Client: The target is the CRISPR-associated endonuclease Cas2 from Succinimonas.

Target sequence: MKKFIYVAYDLSLDKIRRRLVKYLENYGHRVQYSVFCLRVTERELAELKRDITEITAPDRDKSVIFIPGESAHITEVVPENLEIIGKLKTYRTESCVI

Starting minibinder: SDERYESLSRIFLAFAEVAIQEAKGWSEKELEKLVEKLGRTFVKVMEIAAKQEGEELSEEEKQEIYEEMKKELRKLVKEIKAQ

Folding the sequences together gives this model.
Amino acid sequence: MKKFIYVAYDLSLDKIRRRLVKYLENYGHRVQYSVFCLRVTERELAELKRDITEITAPDRDKSVIFIPGESAHITEVVPENLEIIGKLKTYRTESCVI
Amino acid sequence: SDERYESLSRIFLAFAEVAIQEAKGWSEKELEKLVEKLGRTFVKVMEIAAKQEGEELSEEEKQEIYEEMKKELRKLVKEIKAQ
Repeated sequence: MKKFIYVAYDLSLDKIRRRLVKYLENYGHRVQYSVFCLRVTERELAELKRDITEITAPDRDKSVIFIPGESAHITEVVPENLEIIGKLKTYRTESCVI
Repeated sequence: SDERYESLSRIFLAFAEVAIQEAKGWSEKELEKLVEKLGRTFVKVMEIAAKQEGEELSEEEKQEIYEEMKKELRKLVKEIKAQ
């Protein structure tokens, strides 16, 4: 079953940002300069998190936030499912929460 | 830290803008409820980031983050409604 996921990101390296955008376009569409709306299964979400971690690894000042939706309505945010890839100052992680 | 707030608030406000644009026609009461929900969500973002650095935010710090983010969200609501 596919779910709506919003990915918001802040990358410091333009080349890495362009690679991330090209990758995300395979799963959904841009809704704002730095925000994508995706439709993915749980399996695809797991692959997407791993791939985003790999793509963004060279950018040590990255932040990537996954905001799950239960429908097309962006106003339904579930805090327990909120995920961040990366950390402030030095962002490195393979999964939820940066 | 101020850098953590600055970085994450920038990312979060980009997401919040999309939500507020979708809610543009909502009543002022409904928009304020959305602002409160988004503010609580941002506090959770900050809590997760702090825990990754081995820190725990005090209740005072969480309240300050919440109020500051709501201030930014209300500014964003005004800007969007003026479009």

Consultant: Every structure and every effect on binding here comes from computational prediction rather than measurement.

Client: How does A14N/T41I/I48V bind compared with the starting design?

Consultant: It is predicted to bind more tightly and becomes the baseline. On the binder's first helix, N14 makes a hydrogen bond to target S34, which alanine only brushed. On the second, I41 rests against target V77, V78 and P79, a nonpolar stretch that plausibly suits it better than threonine. V48 keeps touching target I84 but lets go of L82. The mutations arrive together, so none can take the credit alone.

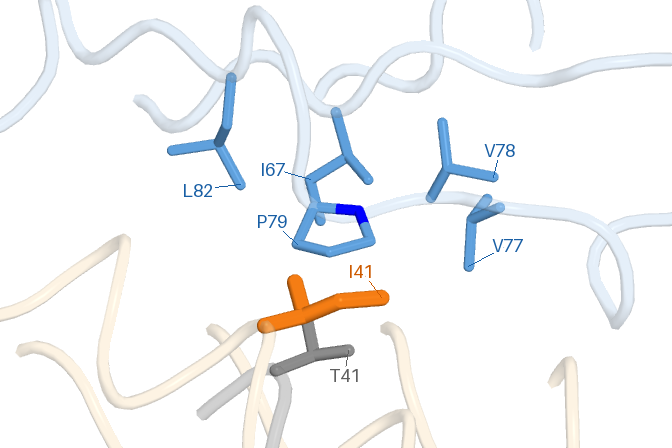
Binder mutation T41I near target V77, V78 and P79, with the old side chain gray, the new one orange and target residues blue. Throughout, dashed lines are the polar contacts of just the one model drawn; a bond that most other predictions lack is treated as absent in the text.

Client: Is F15I a gain, a loss or neutral for binding?

Consultant: A predicted loss, so the baseline stands. F15, on the binder's first helix, nestles among target Y6, V35, I67, I74 and V77. The isoleucine design cannot be placed reliably on the target, so its contacts are unknown. A shorter, branched side chain probably cannot fill that hydrophobic pocket as the ring does.

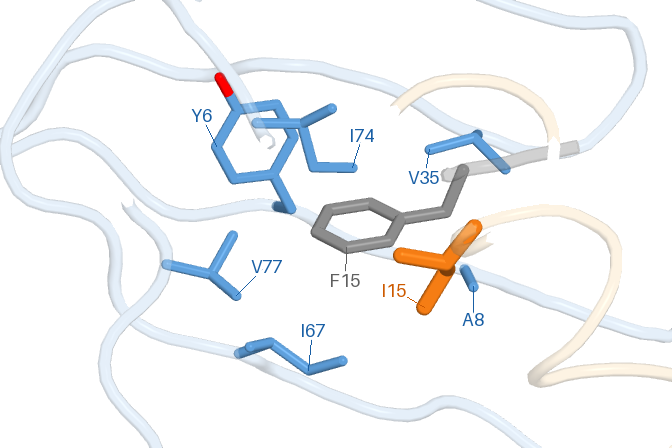
Binder mutation F15I among target Y6, V35, I67, I74 and V77.

Client: Would A19I be preferred over the baseline?

Consultant: No, the baseline is predicted to bind far better. Binder A19, one helical turn beyond F15, lies against target I74. Isoleucine leaves the model without a trustworthy arrangement of the complex, which suggests there is little room here beyond a methyl group.

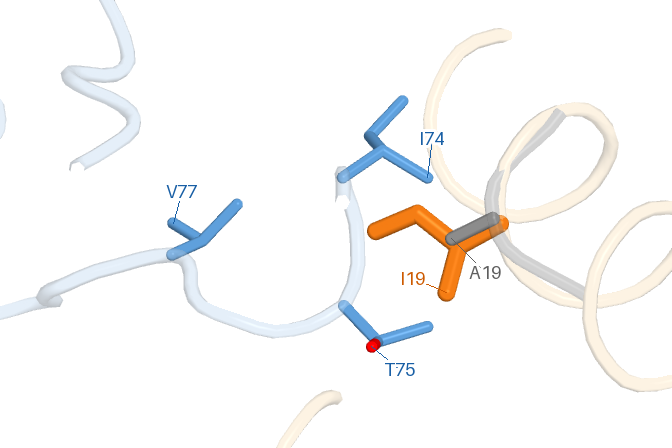
Binder mutation A19I beside target I74, T75 and V77.

Client: Is L38F bad news for binding?

Consultant: Yes, very bad news in the prediction, and it is dropped. L38, on the binder's second helix, only grazes target V77. With phenylalanine, the binder's position becomes uncertain. The ring might crowd the target or the binder's own helices, but no contacts are available to settle that.

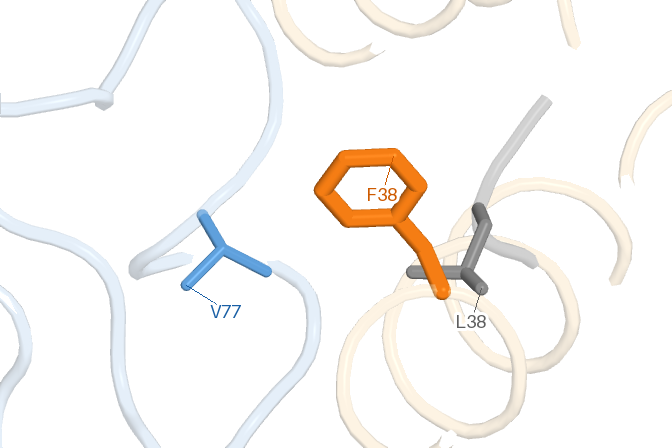
Binder mutation L38F near target V77.

Client: Assume Q52K is introduced. Is binding predicted to drop?

Consultant: No, it is predicted to stay about level, so Q52 remains. Late in the binder's second helix, glutamine and lysine both donate a hydrogen bond to the backbone of target I84, which may explain the tolerance. Binder E22 also picks up a hydrogen bond to target H73, with no evident benefit.

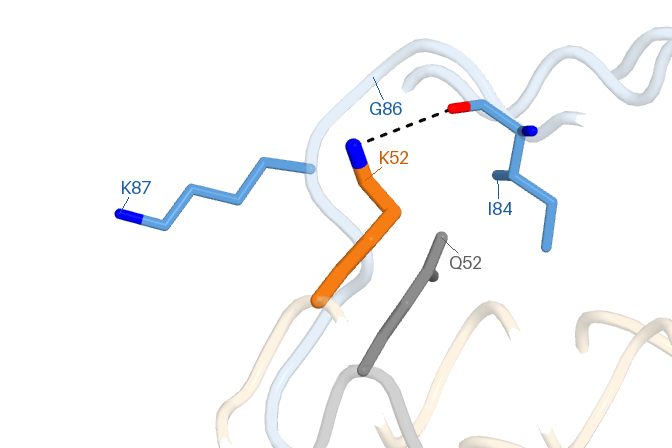
Binder mutation Q52K near target I84, G86 and K87.

Client: How does S9K compare with the baseline?

Consultant: It is predicted to bind far more tightly and becomes the new baseline. The contacts do not explain this. Neither serine nor lysine at this first-helix position touches the target consistently, and binder N14 even loses its hydrogen bond to target S34. Lysine generally favors helices more than serine does, so a steadier helix is one possibility.

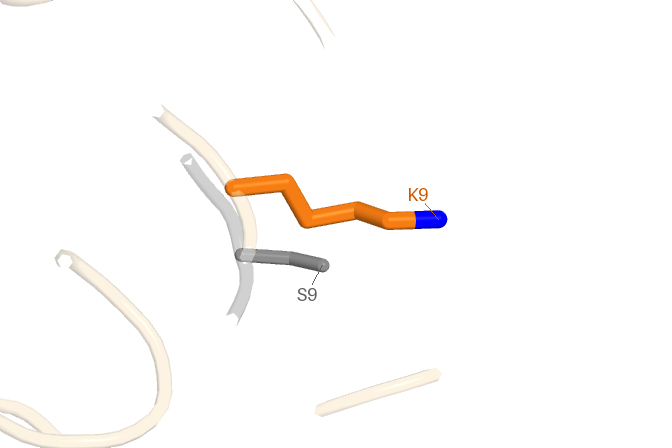
Binder mutation S9K, with no target residue close enough to be drawn.

Client: Gain, loss or neutral for A19F?

Consultant: A large predicted loss, so alanine stays. The ring reaches beyond target I74 to Y6 and V77, but binder F15 loses touch with target V35 and I74, and binder F12 with target I67. The newcomer seems to compete with F15 for the same pocket. Together with A19I, this argues for keeping position 19 small.

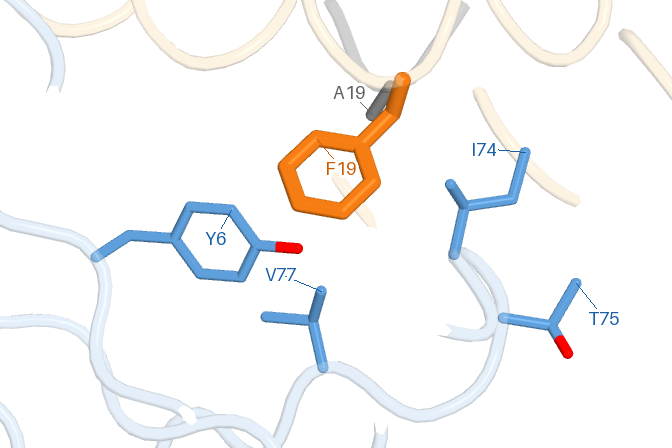
Binder mutation A19F near target Y6, I74 and V77.

Client: Would R4V/L8N/N14S engage the target better than the baseline?

Consultant: No, the baseline is strongly favored in the prediction and is kept. All three lie on the binder's first helix. L8 sits against target I65, whereas polar asparagine only skims it and S63. Positions 4 and 14 make glancing contacts before and after, and binder E17 gains a hydrogen bond to target Q32. The lost hydrophobic contact at position 8 is a plausible cause, but this design cannot isolate it.

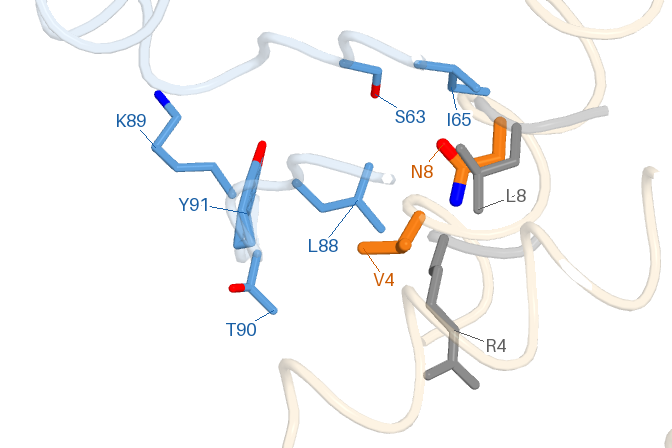
Binder mutations R4V and L8N near target S63, I65, L88, K89 and T90.

Client: Does R4D spell trouble for binding?

Consultant: Yes, predicted binding weakens, so R4 is retained. Near the start of the binder's first helix, arginine brushes target L88 and K89, while aspartate settles against L88. That added contact does not account for the decline. Reversing the charge may matter, since this end of the binder already carries the acidic D2, E3 and E6.

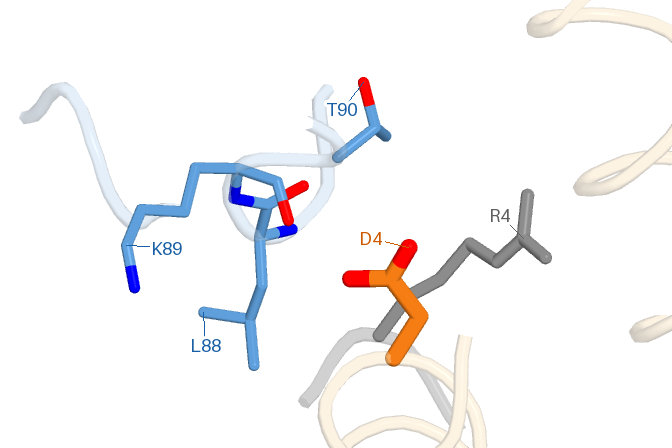
Binder mutation R4D beside target L88, K89 and T90.

Client: With S7R/E17K, is binding expected to fall?

Consultant: No, it is expected to rise, and both mutations enter the baseline. On the binder's first helix, S7 hardly reaches target D10 and S63. The long, positive R7 forms salt bridges with target D10 and D61, hydrogen bonds to the D61 backbone, and lies against D61 and L88. K17 has no lasting contact where glutamate grazed target Q32.

Elsewhere, binder R4 meets target L88, binder N14 bonds to the backbone of target Y33, and binder F15 slips off target V35. Matching the acidic patch with arginine looks like the main benefit, though R7 is not tested alone.

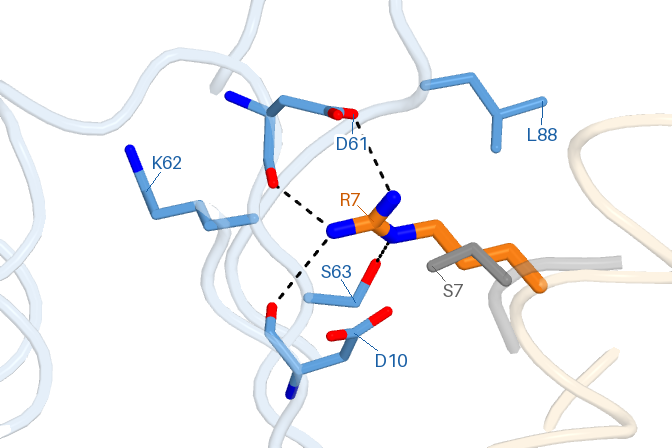
Binder mutation S7R near target D10, D61, S63 and L88.

Client: What does V18A do to binding relative to the baseline?

Consultant: It tightens predicted binding, and this design becomes the baseline. On the binder's first helix, valine touches target Q32 and I74, while alanine keeps only Q32. Yet binder F15 now reaches target A8 and regains V35. Trimming a neighbor may let the ring seat more fully, and alanine is also a better helix former than valine.

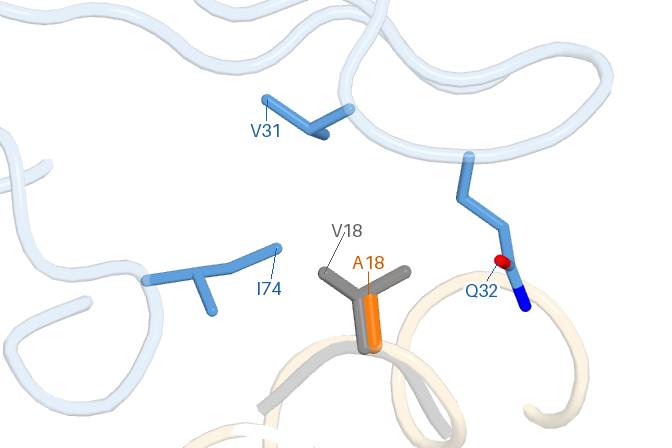
Binder mutation V18A beside target V31, Q32 and I74.

Client: How would you label S1A/K37M: gain, loss or neutral?

Consultant: A large predicted loss, and neither mutation is kept. The binder's first residue stays clear of the target either way. K37, on its second helix, hydrogen bonds to the backbone of target T75 and V77. Methionine can lean on V77 but cannot replace those bonds.

Binder F12, N14 and F15 also lose contacts, while binder K17 and Q21 gain them with target Q32. Losing lysine's hold on the target loop is the likelier cause, though the mutations are not separated.

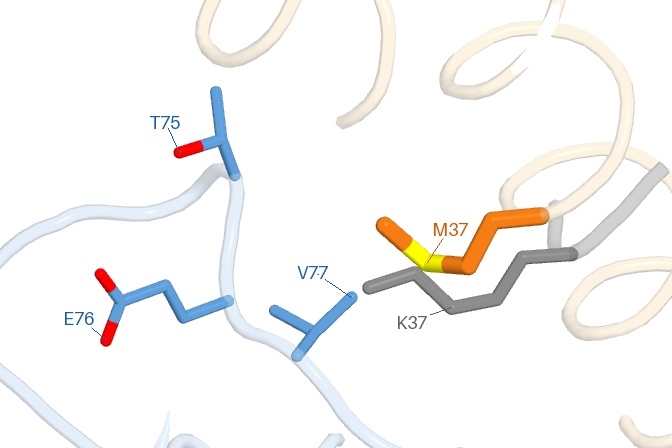
Binder mutation K37M beside target T75, E76 and V77.

Client: Is N14F preferable to the baseline?

Consultant: No, the baseline is computed to bind much better and stays. Binder N14 hydrogen bonds to the backbone of target Y33, whereas phenylalanine simply rests against that residue. Binder Q21 gains a bond to target Q32, but binder F15 loses target A8 and binder E22 loses its bond to target H73. A bulky ring with no polar group seems to fit poorly here and may shift the helix.

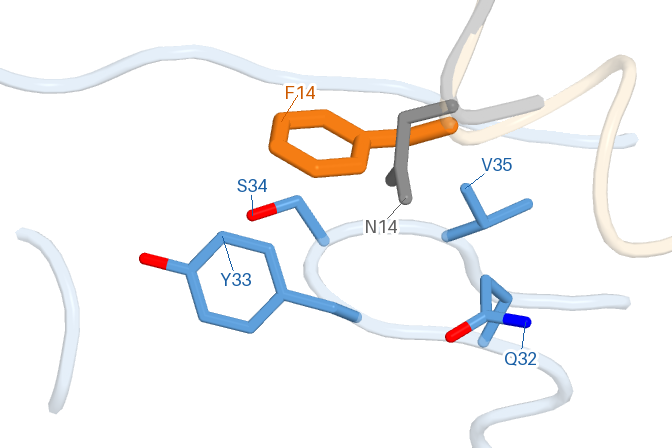
Binder mutation N14F near target Q32, Y33, S34 and V35.

Client: Is E3R/L57I bad news for the binder?

Consultant: Neither good nor bad by prediction, so the baseline is unchanged. Early in the binder's first helix, E3 touches target T90. R3 gives that up, and binder R4 comes away from target L88. Position 57, in a binder loop, holds no steady contact with either side chain. These peripheral contacts appear dispensable, unless the mutations offset each other.

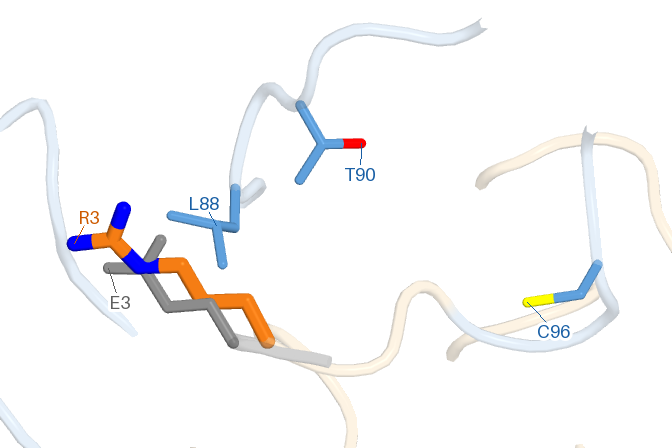
Binder mutation E3R near target L88, T90 and C96.

Client: Suppose A23L/L38I/I41V is introduced. Does predicted binding drop?

Consultant: Yes, it is predicted to drop sharply, and the design is set aside. At the end of the binder's first helix, L23 presses on target T75, which alanine only grazed. On the second, I38 loses leucine's faint touch on target V77, and the shorter V41 keeps target P79 but no longer reaches V77 or V78.

Binder R4, K17 and A18 gain contacts, while binder N14, F15 and E22 lose some. Poorer coverage of the nonpolar target loop could be responsible, but the blame cannot be assigned to one mutation.

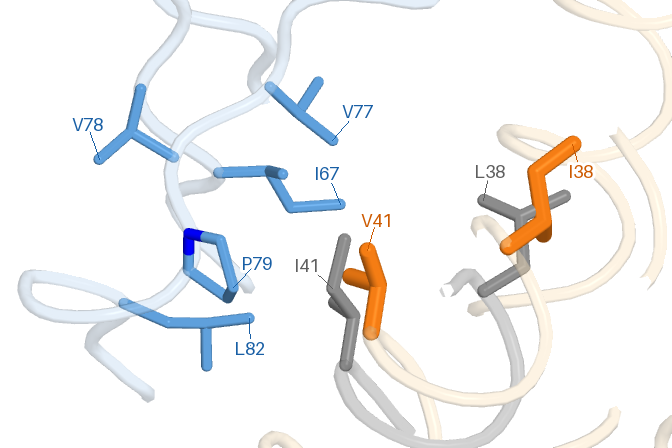
Binder mutations I41V and L38I near target V77, V78 and P79.

Client: How does D2S bind compared with the baseline?

Consultant: About the same, according to the prediction, so D2 stays. Neither aspartate nor serine at this position in the binder's opening loop keeps contact with the target, which fits the lack of an effect.

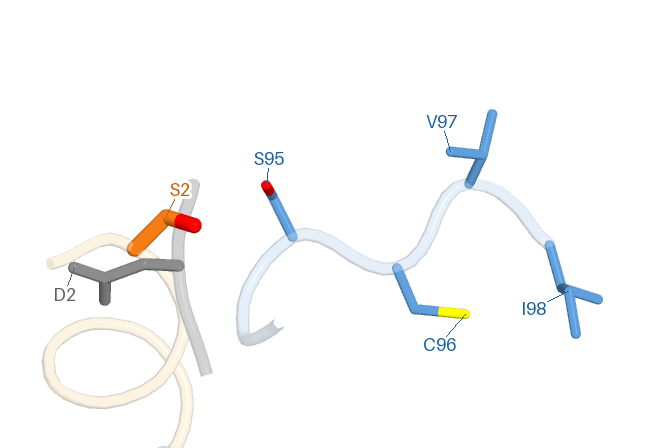
Binder mutation D2S near target S95, C96, V97 and I98.

Client: Which design is best overall?

Consultant: The one carrying S7R/S9K/A14N/E17K/V18A/T41I/I48V. It is predicted to bind far better than the starting design, with a confidently modelled interface.

Its sequence: SDERYERLKRIFLNFAKAAIQEAKGWSEKELEKLVEKLGRIFVKVMEVAAKQEGEELSEEEKQEIYEEMKKELRKLVKEIKAQ

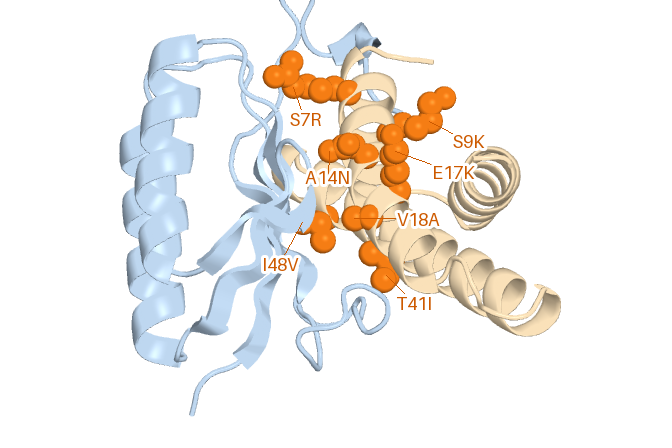
The final complex, with the target pale blue, the binder pale orange and side chains that differ from the start as orange spheres.

Client: What does this target want from a binder?

Consultant: The predictions favor a hydrophobic center with well-placed polar side chains around it. Binder F15 supplies an aromatic ring to the pocket of target Y6, A8, V35, I67, I74 and V77, with small alanines nearby at 18 and 19. Binder L8 and I11 cover target I65, and binder I41 spans target V77 to P79.

Around that center, the favored design offers positive R7 and R10 to target D10, and hydrogen bond donors to the target backbone: R7 to D61, N14 to Y33 and K37 to T75 and V77. Binder E22 bonds to target H73 through T75. Lysine at binder position 9 is strongly favored for reasons the contacts leave open, while position 52 accepts glutamine or lysine.

The predictions argue against bulk at binder position 19, phenylalanine at 14 or 38, isoleucine at 15 and aspartate at 4. Less certainly, because the evidence comes from combined mutations, they also discourage making position 8 polar, shortening I41 or removing the charged tip of K37.